Mutations in a small helical binder against a DjlA domain

The target is the co-chaperone DjlA N-terminal domain-containing protein.

Target sequence: MLNSEKIGNEFYQNLGKLFYAVAMADNNVRPIEIKRLRKYVRQHWLDIDEVEDEFHTDAAYQIEIVFDWLNGEEKYSEEYFKEFKEFYKEHPEKFTEPIKKLVVETAESIAKSFAGKNRSEMLAIFKLKQLFNH

Starting binder sequence: SNDENWRLIQKYRRAKKEDQKKYVKEIVKRIREVKDLDDLILFLWMAKMLMTEEDFEKFKKEVLEIFKKSKNKRLIKILKRVFELN

Folding the sequences together gives this model.
Amino acid sequence: MLNSEKIGNEFYQNLGKLFYAVAMADNNVRPIEIKRLRKYVRQHWLDIDEVEDEFHTDAAYQIEIVFDWLNGEEKYSEEYFKEFKEFYKEHPEKFTEPIKKLVVETAESIAKSFAGKNRSEMLAIFKLKQLFNH
Amino acid sequence: SNDENWRLIQKYRRAKKEDQKKYVKEIVKRIREVKDLDDLILFLWMAKMLMTEEDFEKFKKEVLEIFKKSKNKRLIKILKRVFELN
């Protein structure tokens, strides 16, 4: 692993882009989706980076920070899914199988009611799963 | 840079409570210096996420004073969102 700070910051920022893209897939980010993302970051993502100086233990908050930024500007979903895809293709080594599983689980938590009524969010999650499976 | 802004927020967060007010002042000072609008907006969201409620209220008052005469519509919209203004 090269520079933990560099790897951690960009990694979390691009996860924020992805989760925003999922939540914004139907052009409406719901308060419950924000709450679900915050819960998942606090319960699961803060613990994945164990080897850092004291300033990196909070790096996973950047998932929420980037999400809130993009939501505050009402950015288009497709551009940020594309940016995540490009990051993944350039840095596939950062996405171990446990990490891929956690990414998919977080996206699914955001889009919990994807049965029929949230088809756009379900399609975004399907595209994510296809990206991770080649 | 965003990395420098992030480090300053982390210094604030790790500081003892009595020193945090000093870092709030440092962060406000840095806000005046950030030239790129995207970097400024991200920095505002960092502060909202990681400052205590008390410190964020002080930060809000200072930042609104800095930008009170701004006519940049994008910045004004974001300030309303970050600071939850009507």
């Amino acid at each position: 692993m090269l520079n933990s700070e560099k790897i951690g910051n960009e990694f979390y920022q691009n996860l924020g882009k992805l989760f925003y893209a999922v939540a914004m897939a139907d052009n409406n980010v719901r308060p419950i989706e924000i709450k679900r993302l915050r819960k998942y970051v606090r319960q699961h993502w803060l613990d994945i980076d164990e080897v850092e100086d004291e300033f990196h233990t909070d790096a996973a908050y950047q998932i929420e920070i980037v999400f809130d930024w993009l939501n505050g500007e009402e950015k288009y979903s497709e551009e940020y899914f594309k940016e995540f895809k490009e990051f993944y293709k350039e840095h596939p080594e950062k996405f171990t199988e446990p990490i891929k599983k956690l990414v998919v689980e977080t996206a699914e938590s955001i889009a919990k009611s994807f049965a029929g009524k949230n088809r756009s969010e379900m399609l975004a999650i399907f595209k994510l799963k296809q990206l991770f499976n080649h | 840079s965003n990395d420098e802004n992030w480090r300053l927020i982390q210094k604030y967060r790790r500081a003892k409570k009595e020193d945090q007010k000093k870092y709030v002042k440092e962060i406000v000072k840095r806000i005046r210096e950030v030239k790129d609008l995207d970097d400024l907006i991200l920095f505002l969201w960092m502060a909202k996420m990681l400052m205590t409620e008390e410190d964020f209220e002080k930060f809000k008052k200072e930042v609104l004073e800095i930008f009170k005469k701004s006519k940049n519509k994008r910045l004004i919209k974001i300030l309303k969102r970050v600071f939850e203004l009507n």

All structures and effects described here are predictions from a structural model, and none has been verified by measurement.

The first step, Q10->L + W45->K, is predicted to be a strongly affinity-reducing change. In the starting design, Q10 in the binder's first helix only grazes target F55 and D58, while W45 in the third helix rests against target D68 and W69. The variant cannot be placed reliably on the target. Trading a broad aromatic ring for a flexible, charged chain plausibly removes an important surface, although the two mutations are not tested apart. The starting sequence remains the working design, the best so far and the basis for each new step.

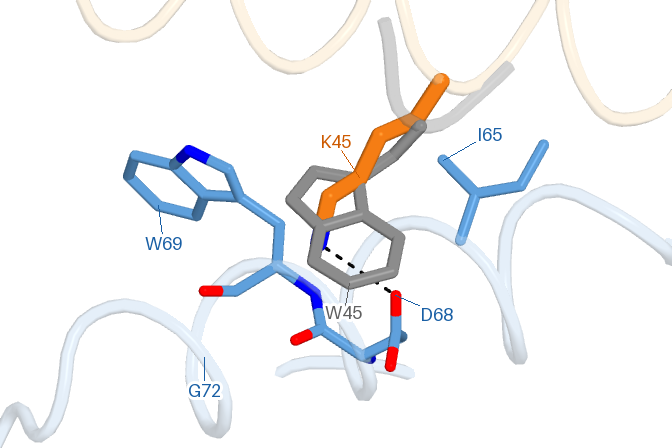
W45->K, with the old side chain in gray, the new one in orange, and target I65, D68, W69 and G72 in blue. Only one of the repeated predictions is pictured each time, with dashes for its possible hydrogen bonds; some don't hold up in repeat predictions, and the text doesn't count them.

Following L42->Y + F59->L, predicted affinity for the target decreases relative to the working design. Binder L42, in the third helix, lies against target I65 and W69. The tyrosine instead meets Y61, E64 and I65 and hydrogen-bonds to D68, with the binder in a different pose. Binder position 59 has no lasting target contact with either side chain. The larger ring may not fit the leucine's place, though F59->L could also act through the fold. Both mutations are dropped.

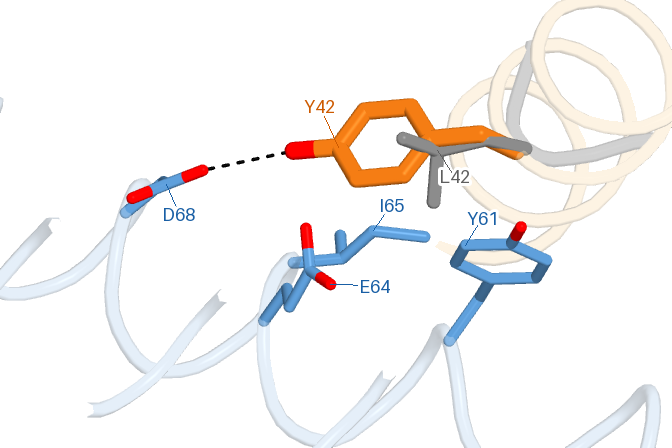
L42->Y near target Y61, E64, I65 and D68, with the old binder superimposed on the new pose.

Versus the working design, the L50->I variant is probably the weaker binder. L50, in the binder's third helix, touches the ring of target Y61, and isoleucine does not hold that contact. The two side chains have the same composition, but isoleucine branches closer to the backbone, which may shorten its reach and suit the helix less well. Leucine stays.

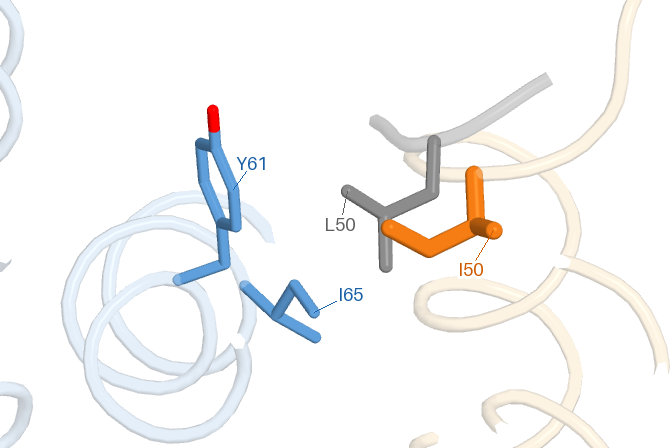
L50->I beside target Y61 and I65.

I41->T + M49->Y in the binder is expected to raise affinity. At position 41, in the third helix, threonine keeps the contact that isoleucine made with target W69. Two turns along, M49 lies against target E64 and I65. Tyrosine retains both, reaches Y61, and hydrogen-bonds to target R42 and E64. A ring with a polar tip seems suited to this patch, where nonpolar and charged groups adjoin, but the gain belongs to the pair. Elsewhere, binder W6 gains target N9, L50 loses Y61, and R74 and I78 lose E73. Both mutations enter the working design.

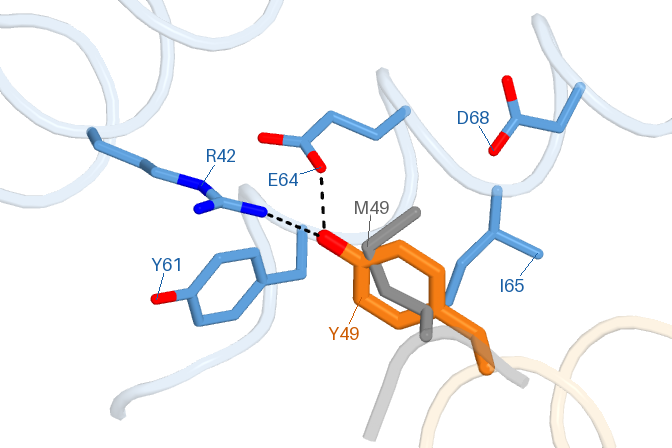
M49->Y among target R42, Y61, E64, I65 and D68.

The next step, K11->R + R81->K, is modelled as an affinity-enhancing change. Binder position 11, in the first helix, touches target F55 with either side chain. In the fifth helix, R81 contacts target G72 and E73 and hydrogen-bonds to the G72 backbone, whereas lysine keeps only the contact with G72. Meanwhile binder R74 regains its salt bridge to target E73 and I78 returns to the same residue, while W6 loses I65. A better seating of the fifth helix may explain what the mutated side chains alone do not. Both mutations are carried forward.

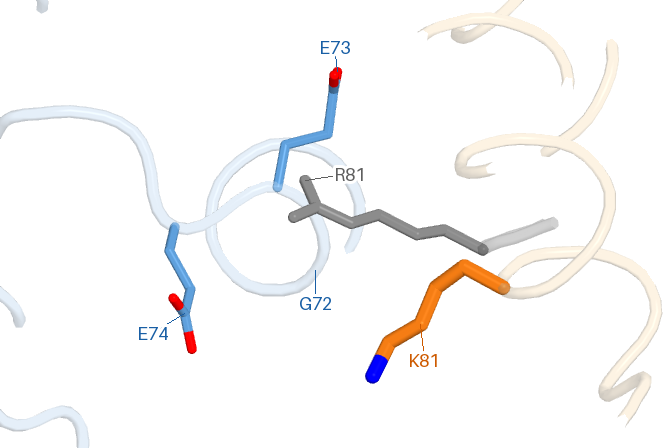
R81->K near target G72, E73 and E74.

After N2->L + Y49->H, computed affinity falls sharply below that of the working design. Binder position 2 only brushes target Q13, before and after. Y49 now sits against target E64, I65 and D68, with a hydrogen bond to D68, and histidine reproduces all of this. Binder L50 even recovers target Y61. The contacts do not account for the loss, and the pair is discarded.

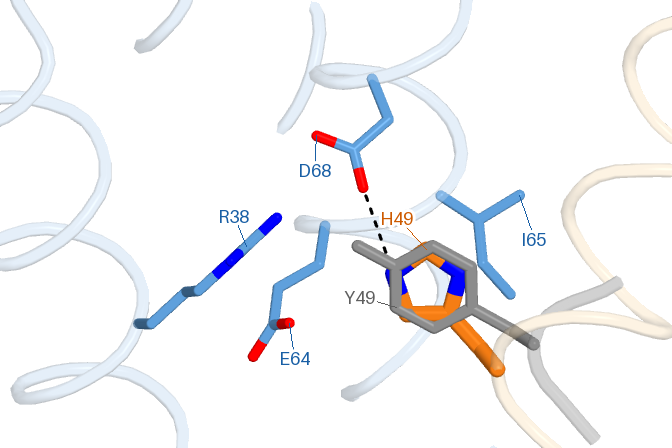
Y49->H near target R38, E64, I65 and D68.

Compared with the working design, Q10->K + D38->E probably gives a much weaker binder. Binder Q10 rests on target F55, while the lysine turns to a salt bridge with target E5. In the third helix, glutamate at binder position 38 touches target W69 as aspartate did. Farther away, binder R74 and I78 both let go of target E73. The new ion pair may come at the price of a shifted fit, for which either mutation could be responsible. Neither is kept.

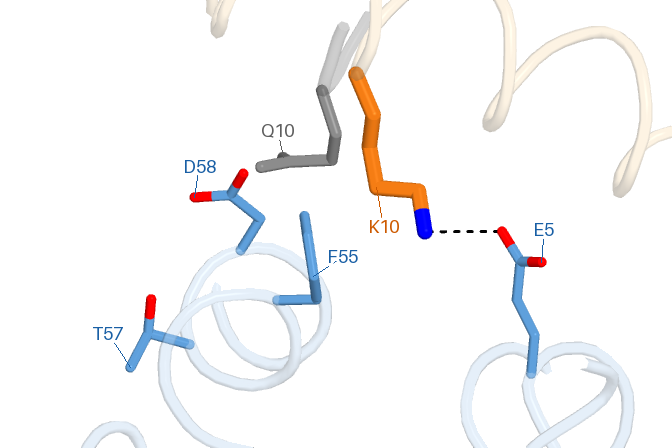
Q10->K near target E5, F55, T57 and D58.

L42->R in the binder is expected to lower affinity greatly. The leucine here contacts target Q13 and W69, and with arginine the model finds no dependable arrangement of the complex. Since this mutation stands alone, the loss can be assigned to it. The likely reason is that a long, charged side chain is costly to bury in a largely nonpolar spot beside the target's tryptophan. The working design keeps L42.

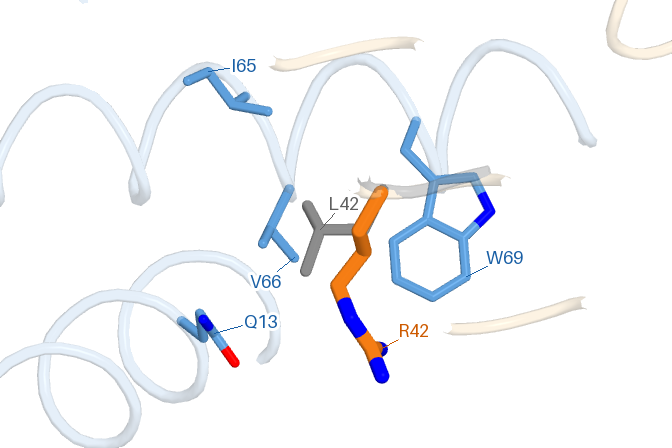
L42->R among target Q13, I65, V66 and W69, with the variant superimposed on the earlier design's pose.

For the complex, L42->M + I78->E is predicted to be a strongly affinity-reducing change. Methionine at binder position 42 gives up target Q13 but lies against I65, V66 and W69, a chemically reasonable setting. In the fifth helix, I78 rests on target E73, and glutamate puts a negative charge next to that acid. Binder T41 exchanges its packing against target W69 for a hydrogen bond, and K81 bonds to the G72 backbone. Repulsion at position 78 is the more obvious suspect, though the methionine is not cleared. The variant is set aside.

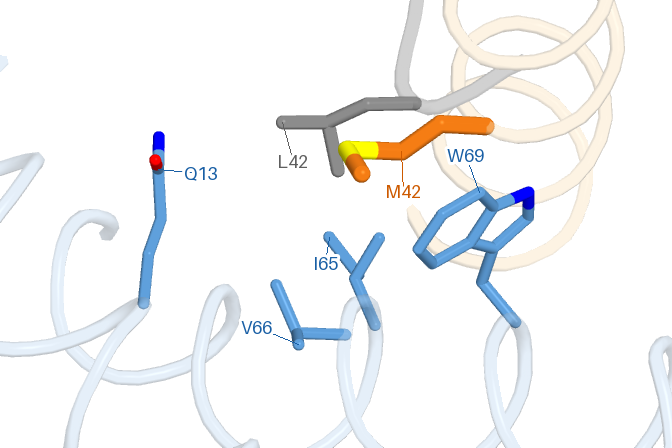
L42->M among target Q13, I65, V66 and W69.

With R7->K + R14->K, predicted affinity is maintained at about the level of the working design. Both sites lie in the binder's first helix, and position 7 has no persistent partner with either residue. R14 touches target E54 and hydrogen-bonds to its backbone and to T57, while lysine merely leans on T57. Binder W6 regains target I65. The arginine's hydrogen bonds thus appear dispensable, or their loss is offset. With no gain, the working design stands.

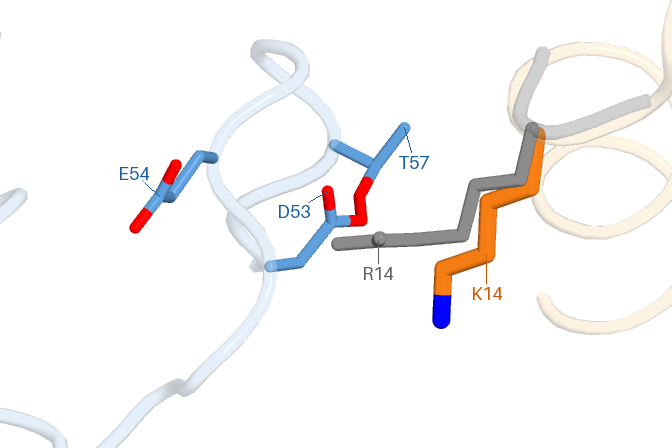
R14->K near target D53, E54 and T57.

Versus the working design, the W6->N + R7->K variant is probably a far weaker binder. W6, in the binder's first helix, spreads across target N9, D58, A59 and Q62. Asparagine keeps only N9 and adds a hydrogen bond to Q13, while position 7 remains unengaged. Binder N2 and Q10 form new hydrogen bonds and R14 reaches target F55, but D3 loses its bond to N9. Because R7->K was tolerated in the previous step, removal of the large ring is the likelier cause. Neither mutation is adopted.

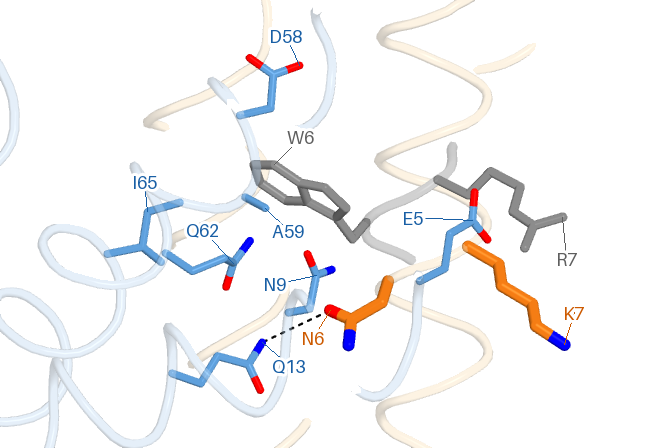
W6->N + R7->K near target E5, N9, Q13, D58, A59, Q62 and I65.

Y49->F + R74->W is expected to lower affinity by a wide margin. Phenylalanine lacks the hydroxyl with which binder Y49 bonds to target D68. Tryptophan cannot form the salt bridge that R74, in the fifth helix, makes with target E73, although it also removes a positive charge near K75. The variant has no well-defined pose, so there are no new contacts to show which mutation matters more. The working design is unchanged.

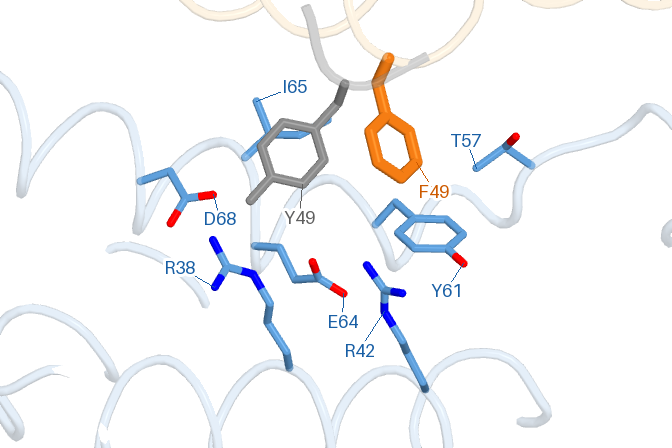
Y49->F near target R38, R42, T57, Y61, E64, I65 and D68.

On its own, Y49->K is predicted to be an affinity-enhancing change. The tyrosine lies against target E64, I65 and D68 and hydrogen-bonds to D68. Lysine lays its hydrocarbon stem along Y61, E64 and I65 and forms salt bridges with both E64 and D68, while the neighboring binder L50 regains Y61. A nonpolar stem with a positive tip appears to match this hydrophobic patch bordered by acids, enough to outweigh the nearby positive charges of target R38 and R42. K49 joins the working design.

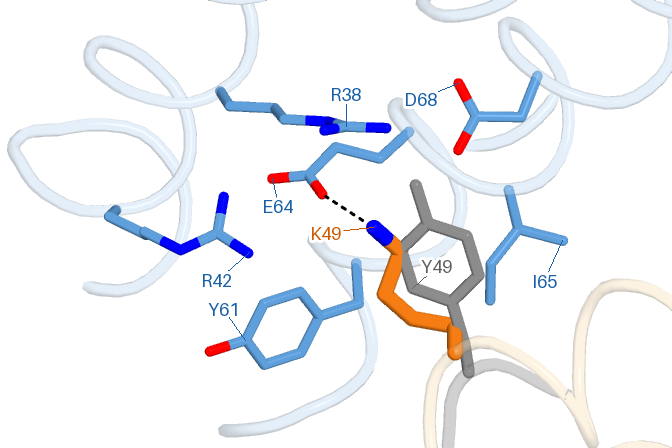
Y49->K among target R38, R42, Y61, E64, I65 and D68.

Following K49->F + K81->I, computed affinity stays close to that of the working design. Phenylalanine at binder position 49 still covers target Y61, E64 and I65, shedding both the salt bridges and the repulsion from the target's arginines. Isoleucine at 81 touches target E73 as well as G72. Binder W6 gains target I65 and D38 moves away from the like charge of E73, but L50 loses Y61 and R74 loses its salt bridge. These effects may cancel. Position 49 evidently need not be charged in this combination, which hints that R74->W contributed to the earlier loss with phenylalanine. Both lysines are retained.

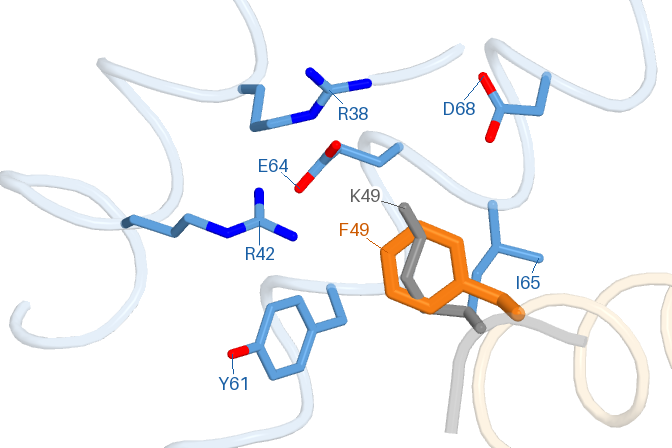
K49->F among target R38, R42, Y61, E64, I65 and D68.

Against the working design, K49->R + L50->F probably makes an equally good binder. Arginine at binder position 49 keeps target Y61, I65 and the salt bridge to E64, loses the bridge to D68, and remains near the positive R42. Phenylalanine at 50 meets target Y61 as leucine did. In the binder's first helix, W6 and Q10 release target D58, R14 pairs with it, and W6 gains I65. Similar chemistry at the mutated sites seems to preserve the fit, and the working design stays as it is.

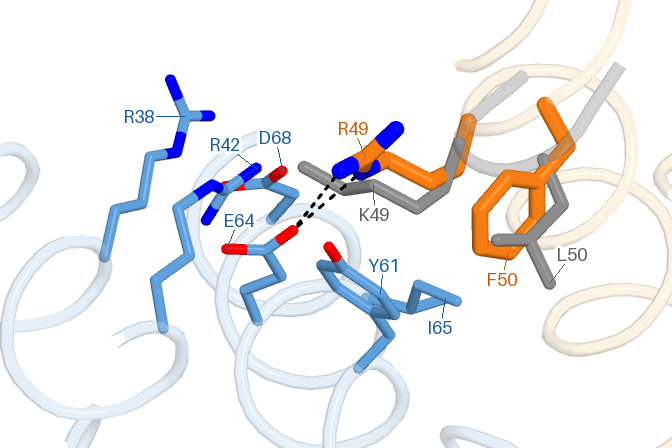
K49->R + L50->F near target R38, R42, Y61, E64, I65 and D68.

D3->E is expected to leave affinity essentially intact. D3, near the start of the binder's first helix, touches target K6 and hydrogen-bonds to N9, whereas the longer glutamate only skims N9. These contacts at the rim probably contribute little, since water can readily replace them. The mutation is not taken up.

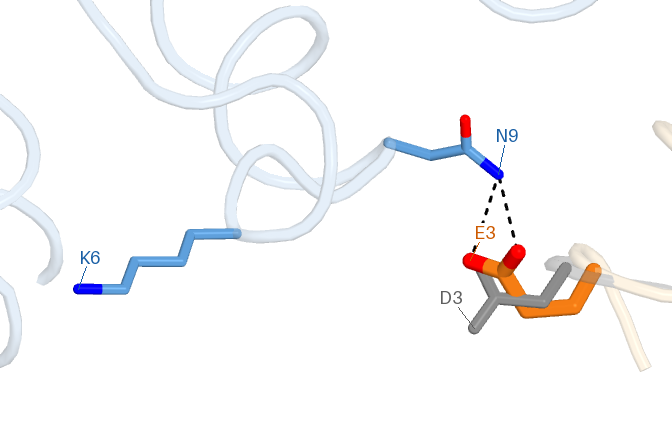
D3->E beside target K6 and N9.

W6->N, now made alone, is modelled as a strongly affinity-reducing change. Binder W6 hydrogen-bonds to target N9 and covers N9, D58, A59 and Q62. Asparagine makes only glancing contact with N9, Q13 and Q62. Binder R14 gains target F55, but D3 loses N9, Q10 loses D58, and even the distant L42 loses W69. This isolates the effect suspected earlier and suggests that the tryptophan steadies the wider interface as well as filling its own site. W6 stays.

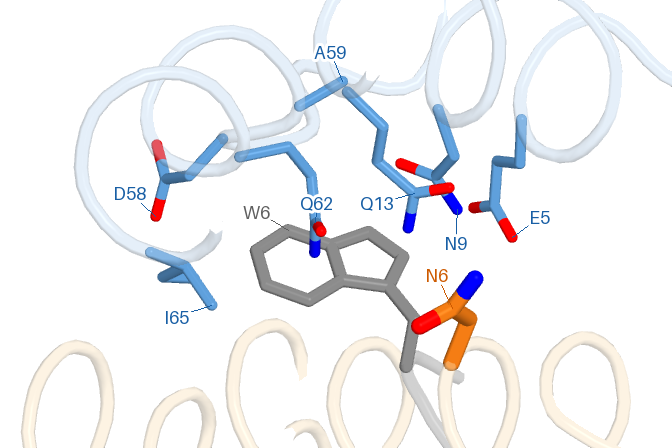
W6->N near target E5, N9, Q13, D58, A59, Q62 and I65.

After R13->Q, predicted affinity drops far below that of the working design. R13, in the binder's first helix, forms a salt bridge with target D58, which the shorter, neutral glutamine scarcely reaches. Binder Q10 also loses D58, and both D38 and R74 move away from target E73. The ion pair therefore appears to help position the binder as a whole. Arginine is kept.

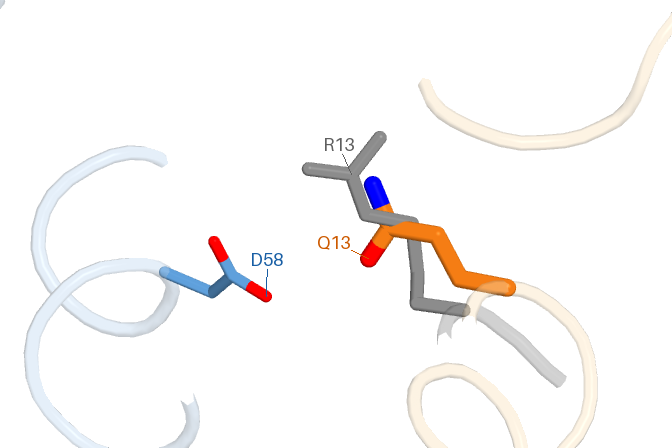
R13->Q beside target D58.

Versus the working design, the R7->D + I78->E variant is probably a much weaker binder. Binder R7 now forms a salt bridge with target E5, and aspartate finds no stable partner. Glutamate at 78 still touches target E73 but again sets one acid against another. Binder K49 loses its bridge to target D68, while K81 gains a hydrogen bond to the G72 backbone. Both variants containing I78->E fare badly, consistent with repulsion, although that mutation is never tested alone. The pair is dropped.

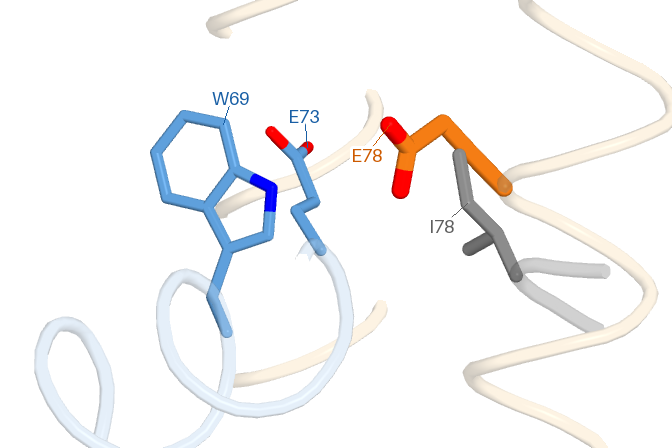
I78->E near target W69 and E73.

The best design overall is the one reached with Y49->K. It differs from the start by K11->R + I41->T + M49->K + R81->K, has a confidently modelled interface, and is predicted to bind far more strongly.

Final binder sequence: SNDENWRLIQRYRRAKKEDQKKYVKEIVKRIREVKDLDDLTLFLWMAKKLMTEEDFEKFKKEVLEIFKKSKNKRLIKILKKVFELN

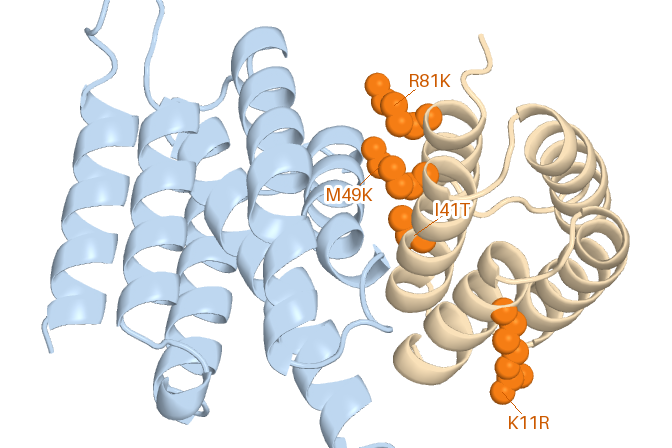
The final complex, with the target in pale blue, the binder in pale orange, and side chains that differ from the start as orange spheres.

For this target, the predictions favor a first helix with a large aromatic residue, W6, across target N9, D58, A59 and Q62, and a long positive one, R13, paired with D58. In the third helix they favor leucine at 42 and, on less direct evidence, tryptophan at 45, both against target W69, with threonine acceptable at 41. Position 49 does well with a side chain that covers target Y61 and I65. Lysine, which also pairs with E64 and D68, improves on tyrosine, and arginine or phenylalanine performs comparably in the combinations tried. Position 50 suits leucine and appears to accept phenylalanine. In the fifth helix, the favored arrangement sets R74 and the nonpolar I78 against target E73. Conservative exchanges are tolerated at binder positions 3, 7 and 14.

The predictions argue against a small polar residue at 6, loss of the charge at 13, arginine at 42 and isoleucine at 50. From paired mutations, they also caution against lysine at 45 and an acid at 78. They do not reward a new hydrogen bond or salt bridge for its own sake, since several variants gain one and still fall in predicted affinity.